Researcher: The target is a putative ABC transport ATP-binding subunit from Acetobacter.

Target sequence: MPALFSASGALEEDAIQSALESLTLFGIPQLAMQAMDELSGGQRQLVGLAQALSRKPQALLLDEPLSALDLHHQFAVMDILRRESAAHQLVTVLVLHDLNIALNMTDFVTVLHDGQMVASGPPTAVLTPELLRDVYRVHARVEEGADGKKFVSVDGIA

Starting minibinder: MARIRLVAILDVDSPASLFHKALAKLAEKNLPDEEAVELIKKAVEVREKLEKGEEVDEDYEVDYGIAYLKRKS

In silico complex, binder last:
Amino acid sequence: MPALFSASGALEEDAIQSALESLTLFGIPQLAMQAMDELSGGQRQLVGLAQALSRKPQALLLDEPLSALDLHHQFAVMDILRRESAAHQLVTVLVLHDLNIALNMTDFVTVLHDGQMVASGPPTAVLTPELLRDVYRVHARVEEGADGKKFVSVDGIA
Amino acid sequence: MARIRLVAILDVDSPASLFHKALAKLAEKNLPDEEAVELIKKAVEVREKLEKGEEVDEDYEVDYGIAYLKRKS
């Protein structure tokens, strides 16, 4: 059974088409017709995301959705999430480890340490040299590139 | 009304996911978007009910670290 059709609950025709569009934007439309057991862990995650987005959800909750993906697919996922959130009133919560993706591609950041929320707010208010020193135990700078985007540059351990 | 669409959770300590702990902590905080807070709270509540075998009005599915919440029409 193709991966796109293997989820419990049959997808409506519009949802199938939307999932195919998402897979096409990910650059992997061919995965729509492959069996789930033929897919890598990262490929299964992309198919699962396309299926979830096709449902037009109110909230999308992603546990380390980028960790198994190469750089191209990481940005493709983030671009789609930003587009879907703007277009369809979708609230997405995702666990990330890349400080610069959190800084530049999200609206709100929550930092957990020892199971406690130690900081939360807009990315630029949270991801400061002080937080990186005190919580991540690294020396870092937050700089502005030529395009006006800010970035975190880690200099070493603190 | 501030619109918060993409919320990043940065977990400093764990290579293993603490996803539901993170969601619960986020739900305890007052995000400046009340609709986002209510959706996150509902997702936590729906998951807890489903784990106890209770019925819910919402669609909630989890696969490969991906969960979504949608109110049944």

Modeller: All structures and effects here come from computation, with nothing measured by experiment.

Researcher: What does K25L+Y68T do to the binder? K25 grazes the target's G115, Q116 and M117, while Y68 lies against its R55 and P57 and hydrogen-bonds to R55.

Modeller: The modelled interface improves greatly, making this the best design so far. L25 makes only light contact, T68 nestles against the target's A52 and P57, and the salt bridge to its R55 shifts from binder E61 to D63. Compact threonine may fit this spot better than tyrosine, but neither substitution can take the credit alone.

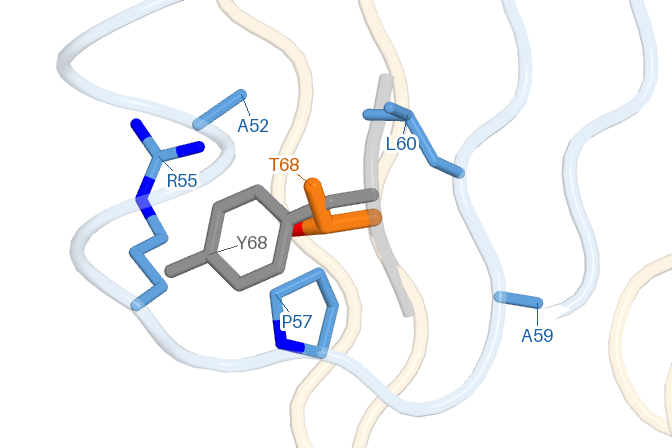
Y68T near the target's A52, R55 and P57, with the old side chain gray, the new one orange and target residues blue. These views use one predicted model apiece and draw its polar contacts as dashes; the text counts only contacts that most of the models share.

Researcher: Building on that, what about L39I? The leucine rests against the target's Q58 and V91.

Modeller: The modelled interface deteriorates sharply, so leucine stays. I39 keeps the target's V91 but trades Q58 for A59. Isoleucine branches closer to the backbone, which may suit this helical position poorly, though the small contact changes hardly explain so large a loss.

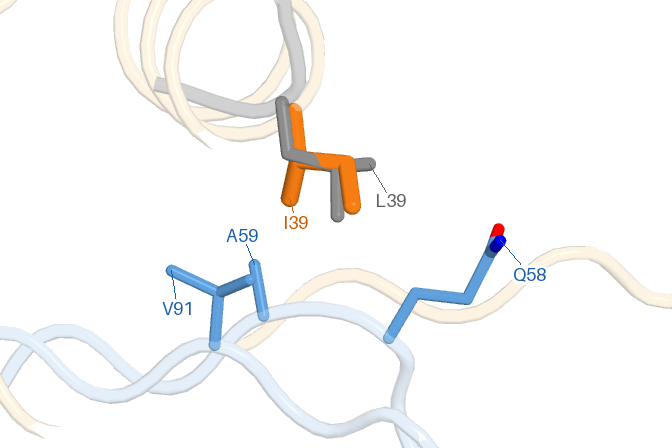
L39I with the target's Q58, A59 and V91.

Researcher: And E58W, where the binder's glutamate has no stable contact with the target?

Modeller: The modelled interface improves, and W58 joins the best design so far. It only brushes the target's Q58, while binder Y64 gains contact with target R44. Tryptophan generally suits strands, so the benefit could be indirect, but the contacts leave the cause unclear.

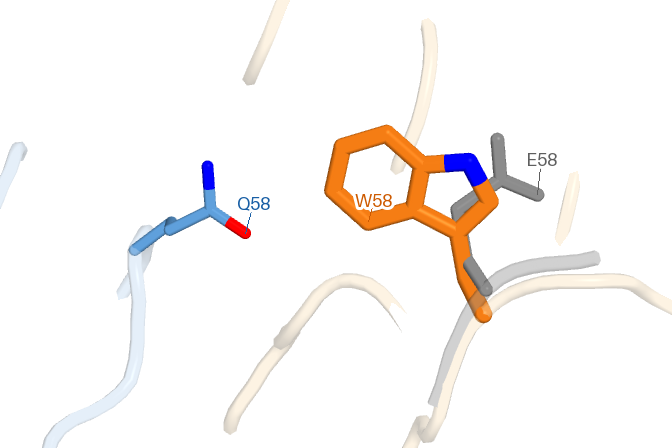
E58W beside the target's Q58.

Researcher: Binder R5 touches the target's S85 and forms hydrogen bonds involving the backbone with its T92 and D107. What happens with R5M?

Modeller: The modelled interface holds level, and R5 stays. Methionine loses the target's S85 and D107 but keeps the backbone pairing with T92, suggesting that the positive charge is dispensable.

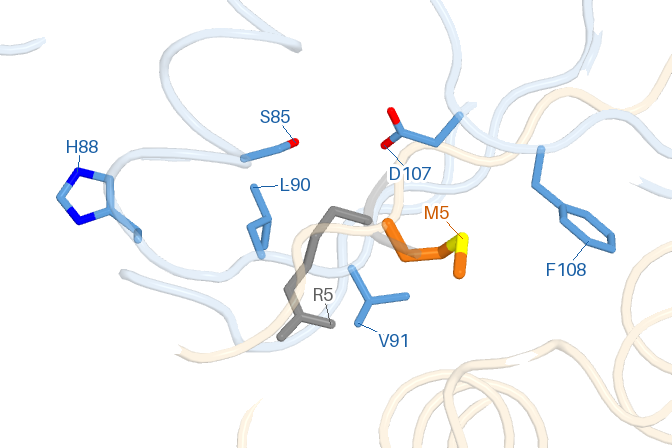
R5M near the target's S85, D107 and F108.

Researcher: How does L25M fare? The leucine skims the target's L112, G115 and M117.

Modeller: It makes no appreciable difference, so L25 remains. Flexible methionine settles against the target's L112, Q116 and M117, but binder L26 and Y64 lose contacts, perhaps cancelling any gain.

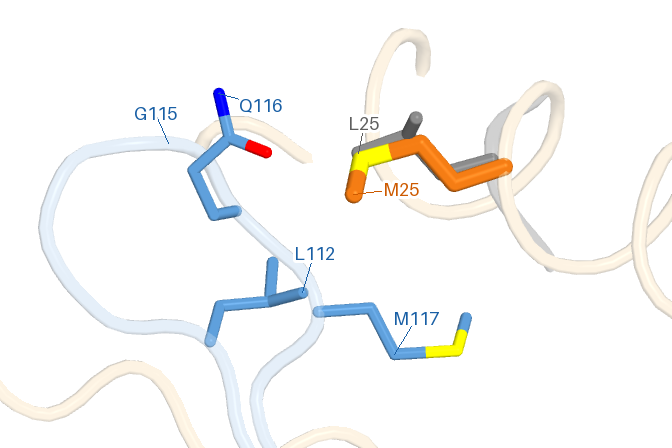
L25M with the target's L112, G115, Q116 and M117.

Researcher: Binder L69 pairs its backbone with the target's Q58 and A59 and leans on A59. What about L69A?

Modeller: The modelled interface deteriorates, and leucine is kept. The backbone bonds survive, but alanine no longer packs against the target's A59. This strand apparently needs nonpolar bulk here as well as pairing.

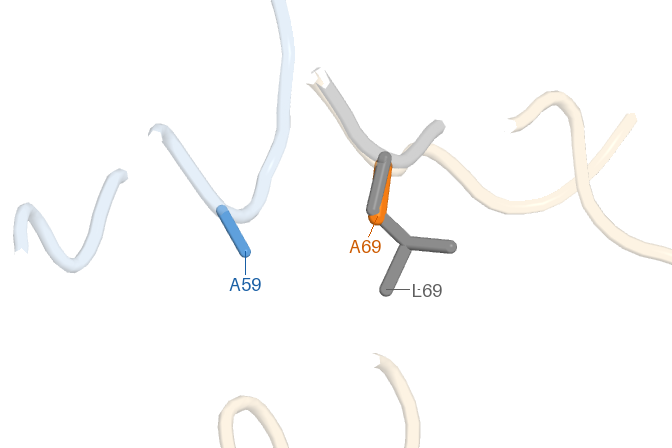
L69A beside the target's A59.

Researcher: And R71H? The arginine's backbone hydrogen-bonds to the target's Q58.

Modeller: The modelled interface is essentially unchanged, so R71 stays. Histidine makes the same bond, as expected when the main chain supplies it.

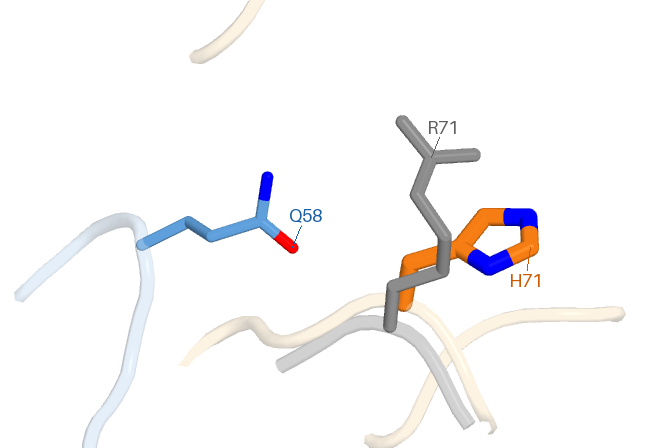
R71H beside the target's Q58.

Researcher: What does R5K+Y64F do? R5 meets the target's S85, T92 and D107, and Y64 its M36 and R44.

Modeller: The variant comes out about even and is not carried forward. K5 retains those contacts and adds a hydrogen bond to the backbone of target A86. F64, lacking the hydroxyl, keeps the target's M36 and exchanges R44 for A7 and G48. Both positions seem to accept a similar side chain.

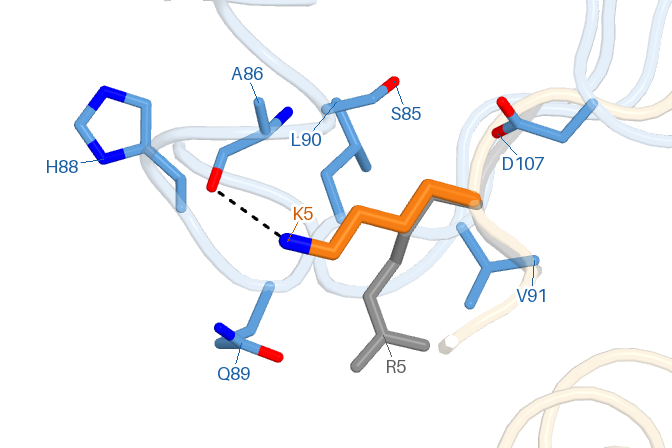
R5K near the target's S85, A86 and D107.

Researcher: What if R71Q replaces that arginine bonded to the target's Q58?

Modeller: The modelled interface neither improves nor deteriorates, and arginine remains. Glutamine preserves the backbone bond, again suggesting that the side chain matters little.

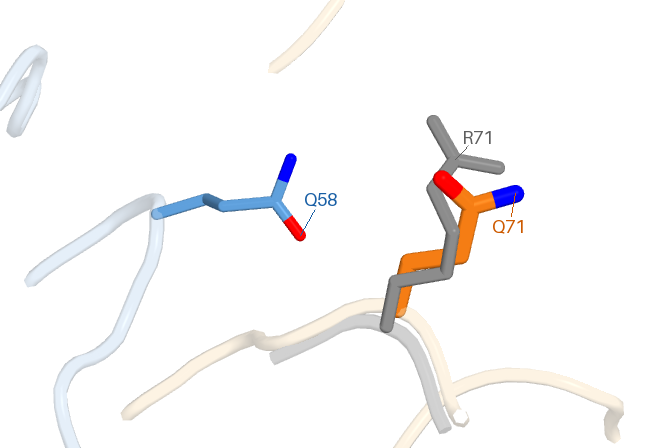
R71Q beside the target's Q58.

Researcher: Binder A22 only just reaches the target's L112. What comes of A22Q?

Modeller: The modelled interface improves, and Q22 enters the best design so far. Glutamine lies against the target's L112, and nearby binder L25 now makes firmer contact with L112 and G115. The longer side chain probably fills spare room, its methylene groups covering the leucine.

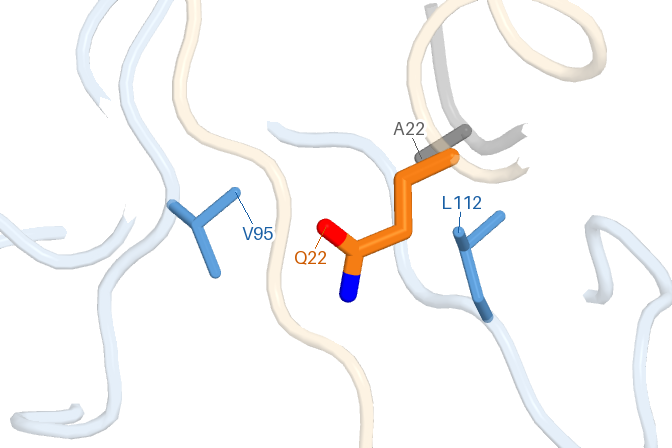
A22Q with the target's V95 and L112.

Researcher: How about V7I? The valine pairs with the backbone of target T92 and L94 and touches its V93 and F108.

Modeller: Little changes, so V7 stays. Isoleucine keeps the same partners, although binder I40 loses target V91. Both side chains are branched, nonpolar and suited to strands, and the extra carbon seems to add nothing.

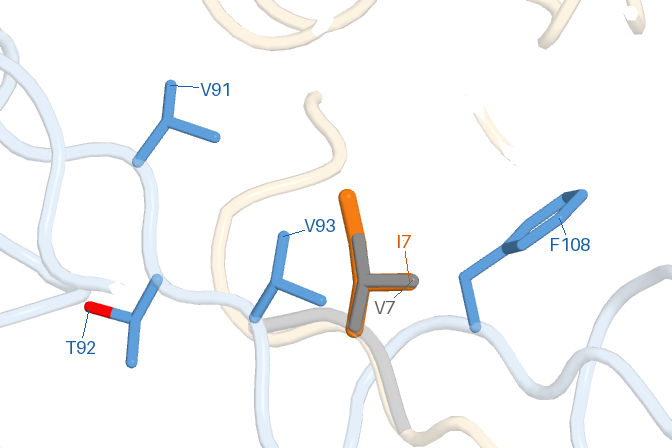
V7I with the target's T92, V93 and F108.

Researcher: What about F19M+A43M? F19 sits against the target's L61, L62, D63 and V95, while A43 grazes its L61.

Modeller: The modelled interface deteriorates, and neither is kept. M43 spreads over the target's A59, L60 and L61, but M19 loses L62 and V95, and binder T68 loses a hydrogen bond to target R55. Either the missing ring or crowding from M43 could be responsible.

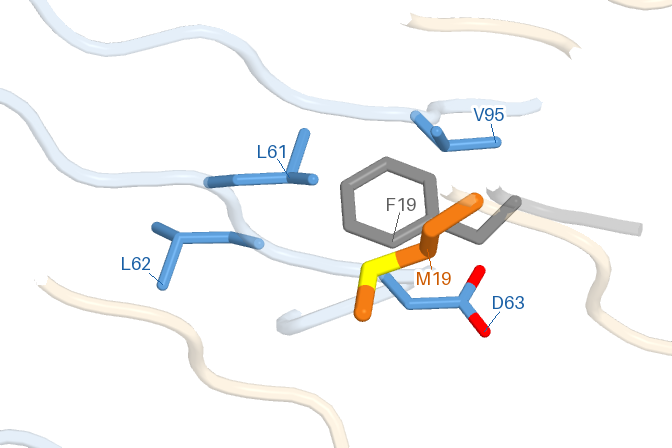
F19M with the target's L61, L62, D63 and V95.

Researcher: And V7I+L10I? V7 touches the target's V93 and F108, and L10 reaches among its L96, A102, V109, V111 and L127.

Modeller: The modelled interface stays much the same, and the pair is not adopted. I7 keeps its partners, while I10 retains its backbone pairing but packs only against the target's L96 and V109. Since V7I alone is neutral, L10I appears tolerated despite its shorter reach.

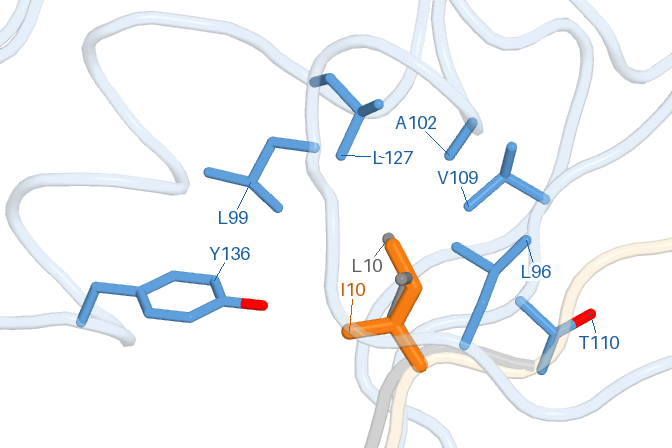
L10I among the target's L96, A102, V109 and L127.

Researcher: What happens with L6V+F19H? L6 contacts the target's L81, R82, T92, L94 and T106, and F19 covers the patch around its L61 and V95.

Modeller: Here the modelled interface deteriorates, so both originals stay. V6 keeps its backbone bonds but loses the target's L81, T92 and L94. The more polar H19 has no lasting contact, and binder L18 moves onto that patch. Reduced hydrophobic packing is a likely cause, though the blame cannot be divided between the substitutions.

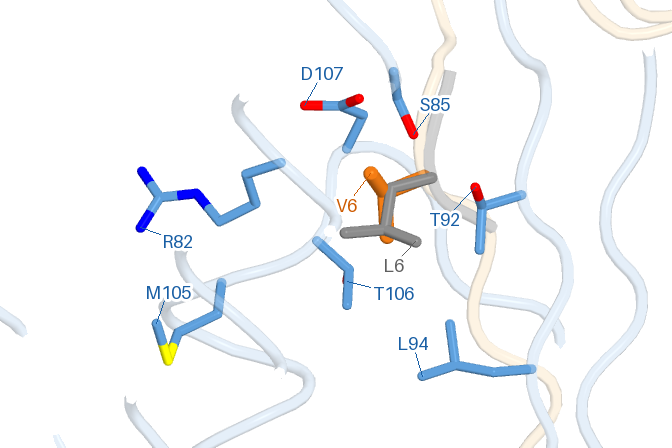
L6V near the target's R82, T92, L94 and T106.

Researcher: How does P15S+R71V fare? P15 brushes the target's E64, and R71 has its backbone bond to target Q58.

Modeller: There is no real shift, and neither is retained. S15 makes no consistent contact, and V71 keeps the bond. Neither side chain seems to contribute much.

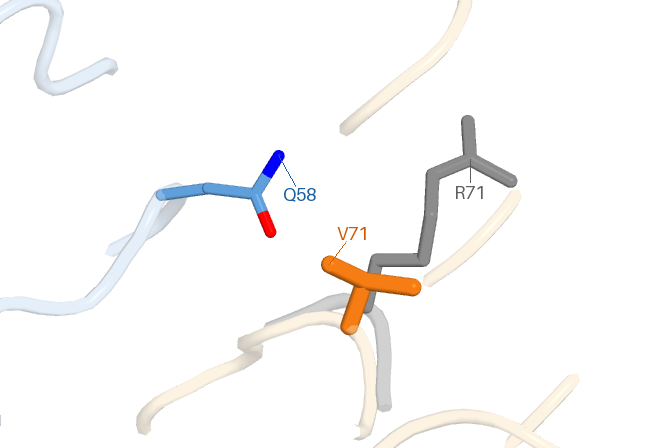
R71V beside the target's Q58.

Researcher: Binder L31 rests on the target's F108. What does L31I do?

Modeller: The modelled interface holds steady, so L31 remains. Isoleucine covers the same ring, suggesting that this loop position accepts either nonpolar shape.

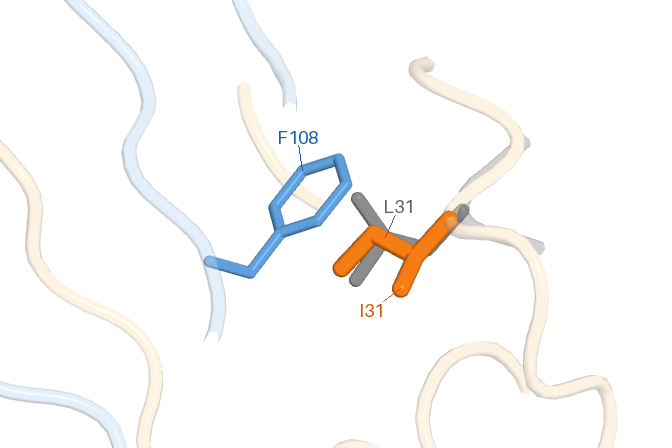
L31I beside the target's F108.

Researcher: And I9T? The isoleucine pairs with the backbone of target L94 and L96 and touches its V93, V95 and L112.

Modeller: The modelled interface deteriorates, and I9 stays. Threonine keeps the pairing and adds a hydrogen bond to the target's T110, but loses V93. That bond probably cannot repay the cost of a smaller, polar group in hydrophobic surroundings.

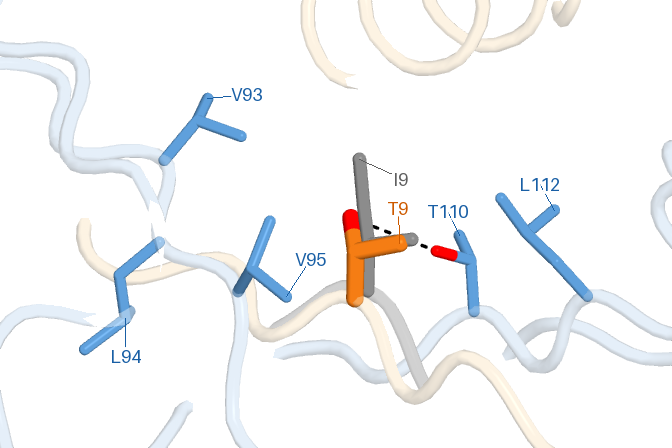
I9T among the target's V93, V95, T110 and L112.

Researcher: Which design is best overall?

Modeller: The one carrying A22Q+K25L+E58W+Y68T. Its modelled interface is greatly improved over the start, and the prediction is confident.

Final sequence: MARIRLVAILDVDSPASLFHKQLALLAEKNLPDEEAVELIKKAVEVREKLEKGEEVDWDYEVDYGIATLKRKS

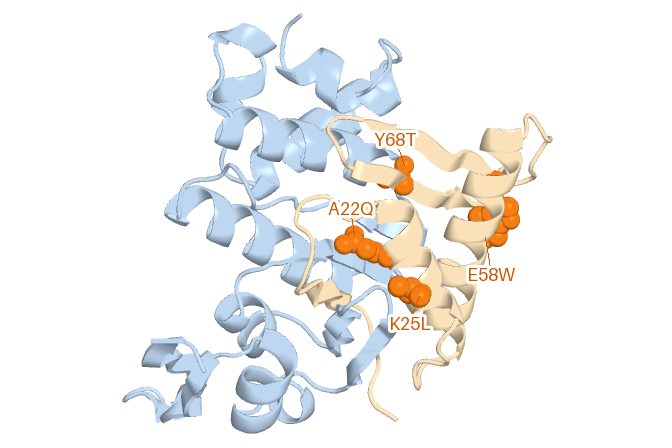
The final complex, with the target pale blue, the binder pale orange and side chains that differ from the start as orange spheres.

Researcher: What does this target want from a binder?

Modeller: The predictions favor strand pairing backed by nonpolar side chains. Binder residues 5 to 12 run between the target's T92 to L96 and D107 to L112, while binder residues 65 to 69 pair with its Q58 to D63.

On the binder, they favor isoleucine at 9, leucine at 39 and 69, and a side chain such as glutamine at 22 to cover target L112. L6 and F19 look worth keeping, and L25 with T68 goes with the largest gain, though that evidence comes from paired substitutions. Tryptophan helps at 58 for unclear reasons. Positions 7, 10, 25, 31 and 64 accept the similar replacements tried, while 5 and 71 seem to act mainly through their backbones.

The predictions argue against a small polar residue at 9, isoleucine at 39, trimming 69 to alanine and, less certainly, shrinking 6 or replacing the phenyl ring at 19.